The target is a HAD family hydrolase from Candidatus Competibacteraceae, possibly a single domain of the full protein, with the sequence MDLVIFDCDGVLVDSEILALRVLERELARLLPDIDAAPLLHNTAGISTADILTMVQQRTGQTLPPGAVPAIIAAIDRALDEQVEPIPGARAAIEQIPTLKAVASNSSLASVRRSVRRASLADYFGDRLFSAELVANPKPAPDLYRYAAERLGVEASRCLVIEDSVSGVRAARAAGMAVIGFTGASHTPADQPQRLRDVGAAVVLNRMDTLPAWVNGWPSAA

The starting binder is a nanobody of 123 residues, with the sequence QVQLVESGGGLVQAGGSLRLSCTASGRSVSDLIVAWFRQAPGKERDRVSAILWDGFIIWYHDSVKGRFTISRDNAKNTVYLQMNSLKPEDTAVYYCAAVDTREVDDPKVQTYWGQGTQVTVSS

Computed backbone of the complex, before any changes:
């Protein structure tokens, strides 16, 4: 493999657990008669806006005007200030000599802040790619194809590290091999099988195992 | 524990064909990454071809592209290497090797090797 492309959220940074904590806090403040925590179970991969629509529908409660944009902004601030790296991500990346890039449905600004926040900027440089740069986000192949084209690497020589069904589908549609990762907080119990079902080569739940799979990928030894 | 048995080697004239088989036991080939390696006398072992468990990613060494084809038969639990247009330079012991994609808890990846099968290509 000549290029390893990392998803950001759920692979490099543990952003989903932080976003859920902020969402719980804001819903407790804005809808104090509702216990929102049970409603937020199994919302992985659903946008904040769609989650808030679901909460209003199921509770019969209406959020105040402007609350949805304000909650999204609060999540963005928390990610900028508090996001933690996935345990072992930096150590694993240090052991992978292959050219590395990031590809994310998040904005380029958000990706850059997350990578810097996780102390990974030295390993990726300017090889940060956002769905803002392409016509169609994951699960469409556009983003992964764009990253490979910009770096001059054939898709068959790219390896993708992904935590989501949408991301695995995008990488496979782009003609790339995929290692699934399920070591982020609040990963659903059935996620390993879901990732394999859509084409993940192998599914790992710890970053300390990743270098052996990346570096040993079809080699003489 | 994965066990691999190669077969189909032999003596063939230059320009001829052989089909090597690698039959796995202890794990379905659908859960394995399988590769063919070869080692000529006095040379280091070289990777010839590889196939992922779903058959989607196939790799060939430049010296065999267009002549060799790797394939898989899940029902027979077997990976094949079809070798066409054979050259004297292809003379080697051919090994299959596998990595078990279900052995994910160990920091080191265990590689399982077959015993090898001799291919000899005469002028």
């Amino acid at each position: 493999m000549d290029l390893v492309i990392f998803d950001c959220d759920g692979v490099l940074v543990d952003s989903e657990i932080l976003a859920l904590r902020v969402l719980e806090r804001e819903l407790a403040r804005l809808l104090p008669d509702i216990d929102a925590a049970p409603l937020l179970h199994n919302t992985a991969g659903i946008s904040t806006a769609d989650i808030l629509t679901m909460v209003q529908q199921r509770t019969g409660q209406t959020l105040p005007p402007g609350a949805v944009p304000a909650i999204i902004a609060a999540i963005d601030r928390a990610l900028d200030e508090q996001v933690e790296p996935i345990p072992g991500a930096r150590a694993a990346i240090e052991q992978i000599p292959t050219l590395k890039a990031v590809a994310s449905n998040s904005s380029l600004a958000s990706v850059r802040r997350s990578v810097r926040r996780a102390s990974l900027a030295d390993y990726f440089g300017d090889r940060l790619f956002s769905a803002e740069l392409v016509a169609n986000p994951k699960p469409a192949p556009d983003l992964y194809r764009y990253a490979a084209e910009r770096l001059g690497v054939e898709a068959s020589r790219c390896l993708v590290i992904e935590d989501s069904v949408s991301g695995v589908r995008a990488a496979r549609a782009a003609g790339m091999a995929v290692i699934g990762f399920t070591g982020a907080s609040h990963t659903p119990a059935d996620q390993p099988q879901r990732l394999r079902d859509v084409g993940a080569a192998v599914v790992l739940n710890r970053m300390d195992t990743l270098p052996a799979w990346v570096n040993g990928w079809p080699s003489a030894a | 524990q994965v066990q691999l048995v190669e077969s189909g080697g032999g003596l063939v004239q230059a320009g001829g064909s052989l089909r090597l088989s690698c039959t796995a036991s202890g794990r379905s080939v659908s859960d394995l990454i399988v590769a063919w390696f070869r080692q000529a006398p006095g040379k280091e072992r070289d990777r010839v071809s590889a196939i992922l468990w779903d058959g989607f990613i196939i790799w060939y060494h430049d010296s065999v592209k267009g002549r060799f084809t790797i394939s898989r038969d899940n029902a027979k639990n077997t990976v094949y290497l079809q070798m066409n247009s054979l050259k004297p330079e292809d003379t080697a012991v051919y090994y299959c090797a596998a990595v078990d994609t279900r052995e994910v808890d160990d920091p080191k990846v265990q590689t399982y090797w077959g015993q090898g099968t001799q291919v000899t290509v005469s002028s």

The site lies toward the target's C terminus, and both chains are numbered sequentially, without an antibody scheme. The nanobody's CDR3 lies along a strand bearing Val202 and Leu204 and reaches the helical Trp213. CDR2, CDR1 and part of the framework meet the loop around the target's Trp217 and Pro218, while the target's Arg172 and Arg196 form salt bridges with the binder's Asp54 and Asp31, respectively. Every structure and binding outcome here comes from computation, and none has been measured.

The first step is p.Val104Trp, at a CDR3 valine resting against the target's Leu204. The substitution is predicted to lower affinity. The variant cannot be placed reliably, so its contacts are unknown, but an indole ring may be too large for the space beside the strand.

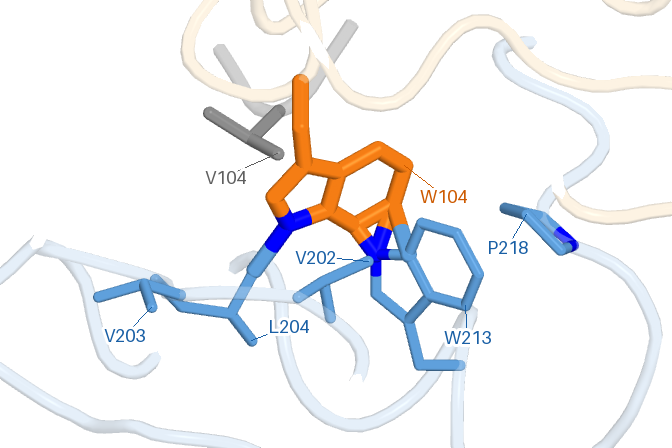
The p.Val104Trp substitution near target Val202, Leu204 and Trp213, with the old side chain gray, the new one orange and target residues blue. These views use one predicted model apiece and draw its polar contacts as dashes; the text goes by what most predictions agree on, which may be fewer bonds.

In CDR2, p.Asp54Tyr replaces the aspartate paired with the target's Arg172. The modelled association seems to deteriorate, and no dependable pose emerges. Tyrosine is neutral and much larger, so the loss of the salt bridge is a likely cause.

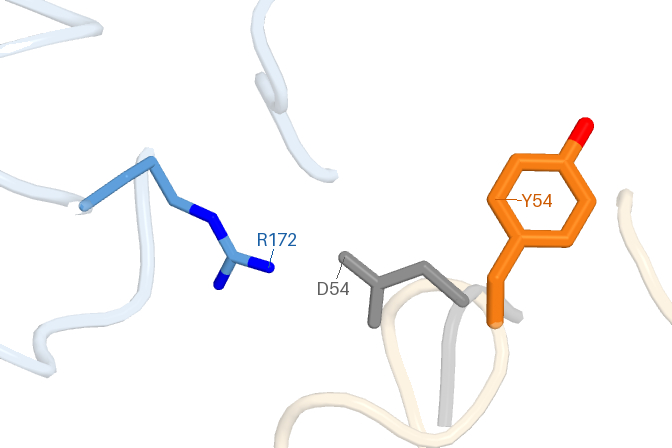
The p.Asp54Tyr substitution, overlaid on the earlier pose, beside target Arg172.

The next step is p.Ala50Arg/p.Asp105Leu. The binder's Ala50, in CDR2, touches the target's Pro218, and Asp105, in CDR3, makes a backbone hydrogen bond with the target's Arg206. Versus the working design, the pair is expected to bind worse, and its placement is uncertain. Arginine could crowd the proline and leucine could disfavor a polar spot, but the two effects cannot be separated.

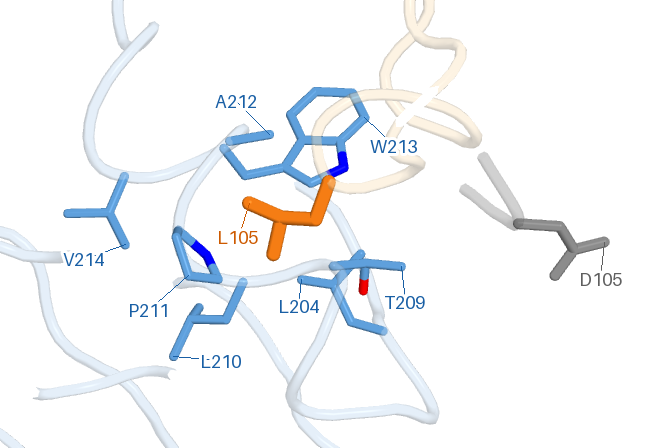
The p.Asp105Leu substitution, overlaid on the earlier pose, with target Leu204, Thr209 and Trp213.

With p.Leu52Tyr, the change falls on a CDR2 leucine that leans on the target's Trp217. In the computational screen it is predicted to weaken binding. No trustworthy structure results, though a long, rigid ring may fit less readily here than a branched aliphatic chain.

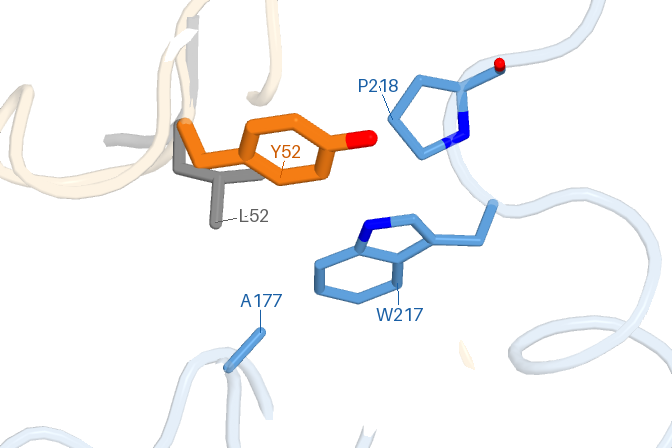
The p.Leu52Tyr substitution, overlaid on the earlier pose, near target Ala177, Trp217 and Pro218.

The substitution p.Asp100Glu lengthens a CDR3 side chain that only grazes the target's Trp213. If it is applied, binding is expected to go down. The pose becomes uncertain, and so marginal a contact does not explain the result.

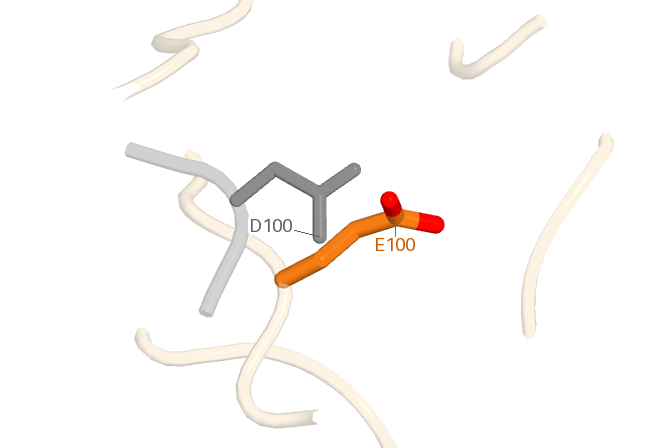
The p.Asp100Glu substitution, with no target residue close enough to be drawn.

Next, p.Thr101Val alters the neighboring CDR3 residue, which sits against the target's Val202. It weakens the predicted interaction and leaves no reliable pose. Valine has nearly the shape of threonine but lacks its hydroxyl, which suggests that the polar group matters even beside a hydrophobic partner.

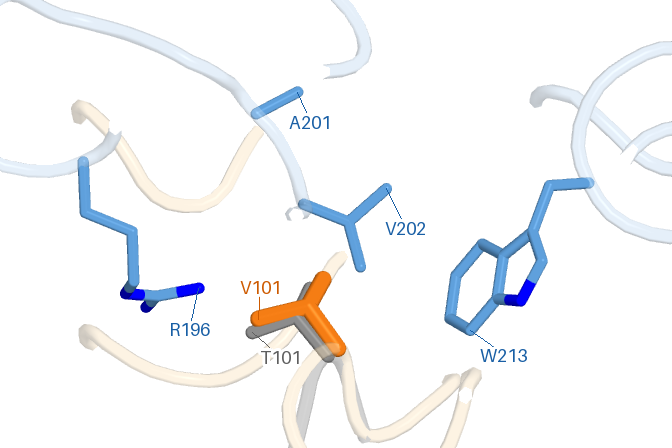
The p.Thr101Val substitution, overlaid on the earlier pose, among target Arg196, Ala201, Val202 and Trp213.

In CDR1, p.Ile33Trp replaces an isoleucine in contact with the target's Trp217. The effect is a fall in computed affinity, with no well-defined arrangement of the two chains. Although tryptophans can stack together, the larger ring may lack room here. The starting sequence remains the working design.

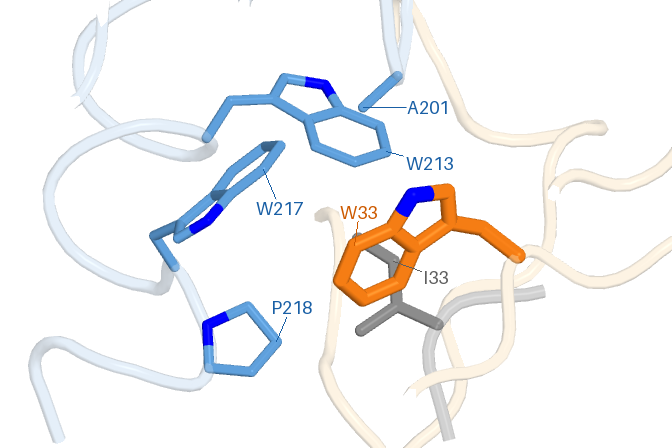
The p.Ile33Trp substitution near target Ala201, Trp213, Trp217 and Pro218.

The substitution p.Asp105Asn changes, on its own, the CDR3 aspartate that makes a backbone hydrogen bond with the target's Arg206. The predicted association seems to improve, and the variant becomes the working design. Asn105 lies against the target's Leu204 and Asn205 and hydrogen bonds to the backbone of the latter. The pose also shifts: the binder's Phe56 gains the target's Met176 and Ala177, and Ile58 reaches Trp217, while Ile33 and Leu52 leave that tryptophan and Asp31 loses its salt bridge with Arg196. An amide keeps the size of aspartate, sheds the charge and can donate a hydrogen bond, which probably suits this edge of the strand, although the shift may also contribute.

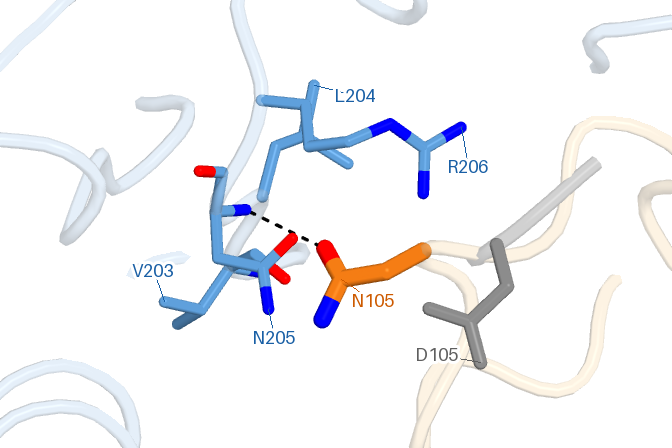
The p.Asp105Asn substitution beside target Leu204, Asn205 and Arg206.

At the same position, p.Asn105Tyr exchanges the amide, with its contacts to the target's Leu204 and Asn205, for an aromatic ring. Against the working design, it is predicted to bind far worse, and it cannot be positioned with confidence. The tyrosine hydroxyl probably lies too far from the main chain to reproduce the hydrogen bond.

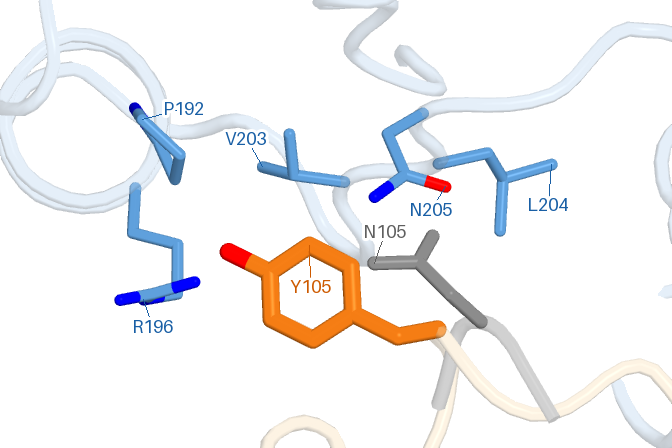
The p.Asn105Tyr substitution, overlaid on the earlier pose, near target Arg196, Leu204 and Asn205.

With p.Asn105Thr, a small polar residue takes the place of the asparagine bonded to the target's Asn205. The screen predicts much weaker binding, again without a credible pose. Polarity alone therefore seems insufficient. Taken with the results for aspartate and tyrosine, this points to a preference for the particular reach and bonding pattern of asparagine.

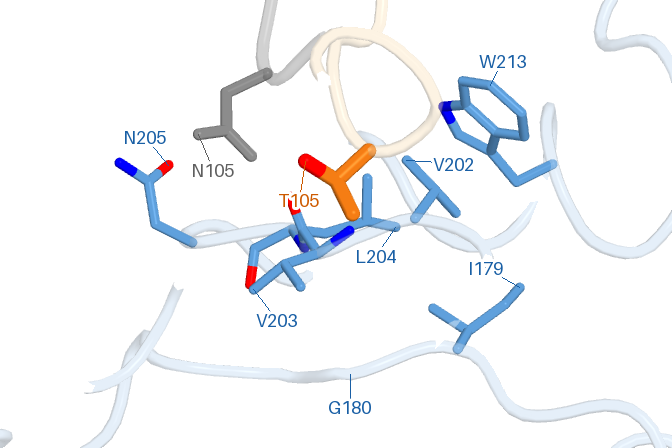
The p.Asn105Thr substitution, overlaid on the earlier pose, with target Val203, Leu204, Asn205 and Trp213.

The following step, p.Glu103Asn, concerns a CDR3 glutamate with no persistent target contact. When it is applied, predicted binding goes up, and the substitution is carried forward. Asn103 merely brushes the target's Trp213. Elsewhere, the binder's Ser30 gains a backbone hydrogen bond with the target's Arg196, and Arg102 sits near that same arginine. Ile33 trades the target's Pro218 for Trp217, and Val104 loses Val202 and Trp213. These contacts offer no clear explanation, so the benefit may be indirect, through the shape or charge of the loop.

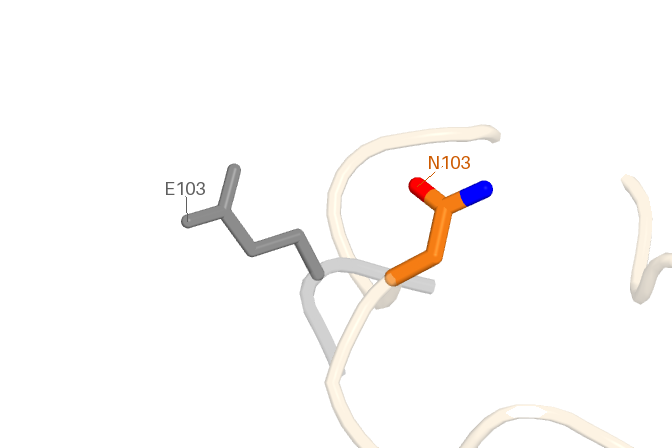
The p.Glu103Asn substitution, with the old binder overlaid on the new pose and no target residue close enough to be drawn.

In p.Arg102Phe, the residue replaced is that CDR3 arginine, which lies against the target's Arg196 despite their shared positive charge. The modelled interaction is greatly weakened, and no stable placement is found. Removing an apparent repulsion is thus no guarantee of a gain. Guanidinium groups can stack, and Arg102 may also support its own loop in a way that phenylalanine cannot.

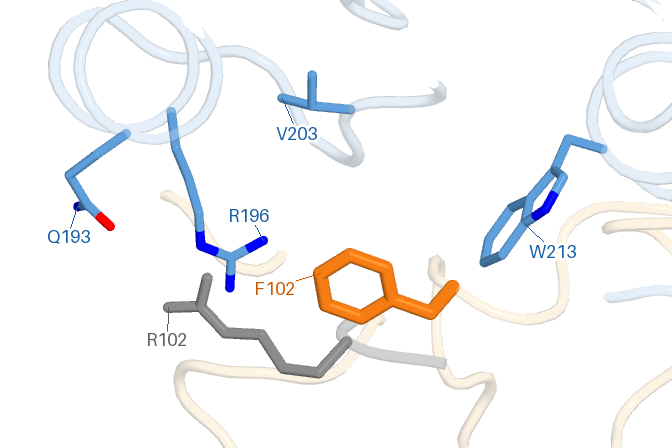
The p.Arg102Phe substitution, overlaid on the earlier pose, near target Gln193, Arg196 and Trp213.

The substitution p.Asp100Glu now returns in a binder carrying Asn103 and Asn105, where Asp100 still only skims the target's Trp213. It lowers the predicted affinity. Glu100 makes faint contact with the target's Val202 and Trp213, and the binder's Asn105 regains its hydrogen bond to the Asn205 backbone. However, Ser30 loses the target's Arg196, Ile33 loses Trp217 and Val109 loses Ala212. Since the charge is unchanged and both backgrounds agree, the extra methylene may disturb the set of the loop.

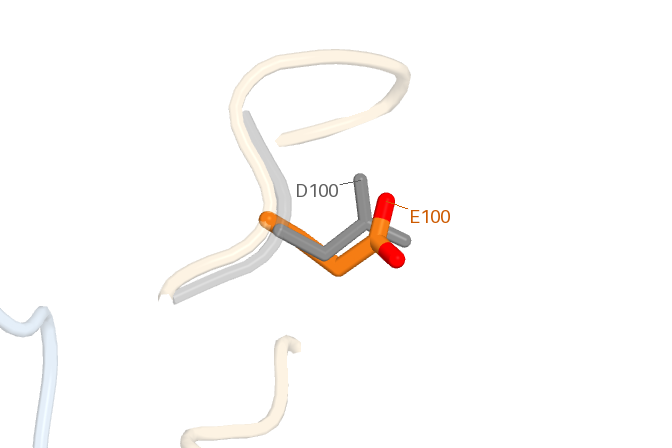
The p.Asp100Glu substitution in the later background, with no target residue near enough to be drawn.

Near the end of CDR3, p.Thr111Pro replaces a threonine in light contact with the target's terminal Ser219, Ala220 and Ala221. The computed association deteriorates sharply. The pose shifts so that the binder's Pro111, Ala35 and Phe37 meet the target's Trp217, and Ile33 meets Trp213. In exchange, the Asp54 salt bridge with Arg172 disappears, as do the contacts of Ser30 with Arg196 and Leu52 with Ala201. Proline probably constrains the base of the loop, and the new hydrophobic contacts apparently fail to repay what is lost.

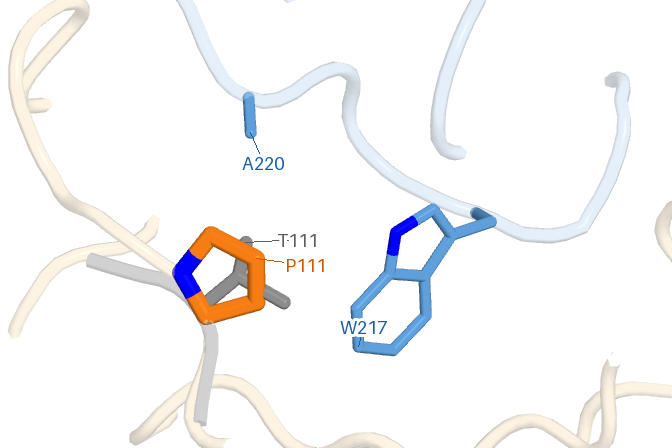
The p.Thr111Pro substitution, with the old binder overlaid on the new pose, beside target Trp217 and Ala220.

The substitution p.Phe56Tyr adds a hydroxyl to the CDR2 ring nestled against the target's Arg172, Gly175, Met176 and Ala177. Relative to the working design, it is expected to bind far worse, and its pose is unresolved. The ring may fit so closely that a hydroxyl either clashes or is buried without a partner.

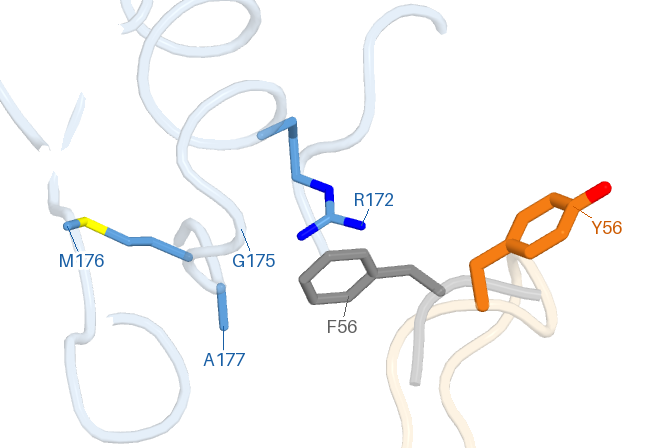
The p.Phe56Tyr substitution among target Arg172, Gly175, Met176 and Ala177.

Two CDR3 valines change in p.Val99Ile/p.Val104Pro. Val99 contacts the target's Trp213 and Ser219, and Val104 contacts Leu204. The screen predicts stronger binding, and both substitutions are retained. Ile99 only grazes the target's Pro218 and Ser219, whereas Pro104 sits against Val202, Leu204 and Trp213. The binder's Arg47 gains a hydrogen bond to the backbone of the target's Gly216, Leu52 gains Gly199 and Trp53 gains Ala201, while Ser30, Ile33 and Val109 lose Arg196, Trp217 and Ala212, respectively. A compact ring may fill a patch too small for tryptophan and also stiffen the loop, but neither substitution is tested alone, so the gain belongs to the pair.

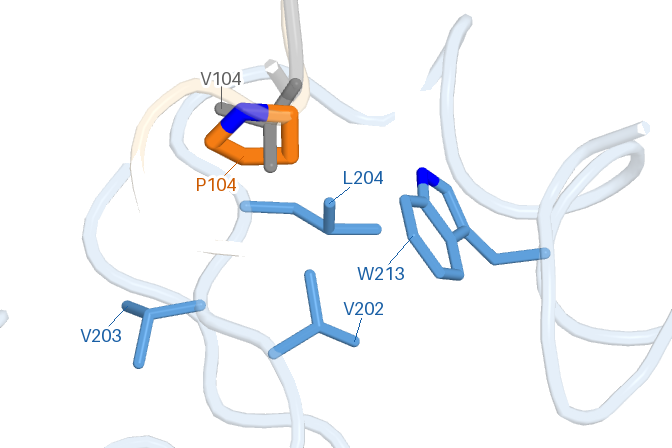
The p.Val104Pro substitution with target Val202, Val203, Leu204 and Trp213.

The best design overall carries p.Val99Ile/p.Glu103Asn/p.Val104Pro/p.Asp105Asn. It has a confidently modelled interface and is predicted to bind far better than the starting nanobody. Its sequence is QVQLVESGGGLVQAGGSLRLSCTASGRSVSDLIVAWFRQAPGKERDRVSAILWDGFIIWYHDSVKGRFTISRDNAKNTVYLQMNSLKPEDTAVYYCAAIDTRNPNDPKVQTYWGQGTQVTVSS

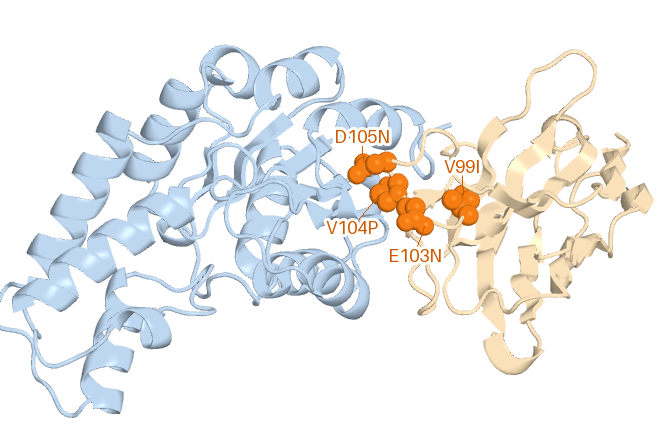
The whole final complex, with the target pale blue, the binder pale orange and the side chains that differ from the start as orange spheres.

The predictions favor a binder whose CDR3 follows the target's strand with compact side chains. Asparagine is preferred at binder position 105, where it finally hydrogen bonds to the target's Asn205, and the neutral Asn103 is preferred to glutamate. Pro104, introduced with Ile99, covers the target's Val202, Leu204 and Trp213. Position 101 favors threonine, which in the final model hydrogen bonds to the target's Arg196 and the backbone of Ala201. Asp100 and Arg102 are best kept, although their contacts hardly advertise their value.

In CDR2, the models favor an acid at position 54, facing the target's Arg172, and a plain phenyl ring at 56. The binder's Arg47, Ala50, Ile58 and Trp59 hold the loop around the target's Trp217 and Pro218, and framework Asp62 and Lys65 pair with the target's Arg157 and Glu154, though none of these is varied alone. The changes to avoid, on these predictions, are large aromatics at binder positions 33, 52, 54, 102, 104 and 105, threonine at 105, an added hydroxyl at 56, and a proline at 111, where the accompanying shift in pose breaks the salt bridge with Arg172.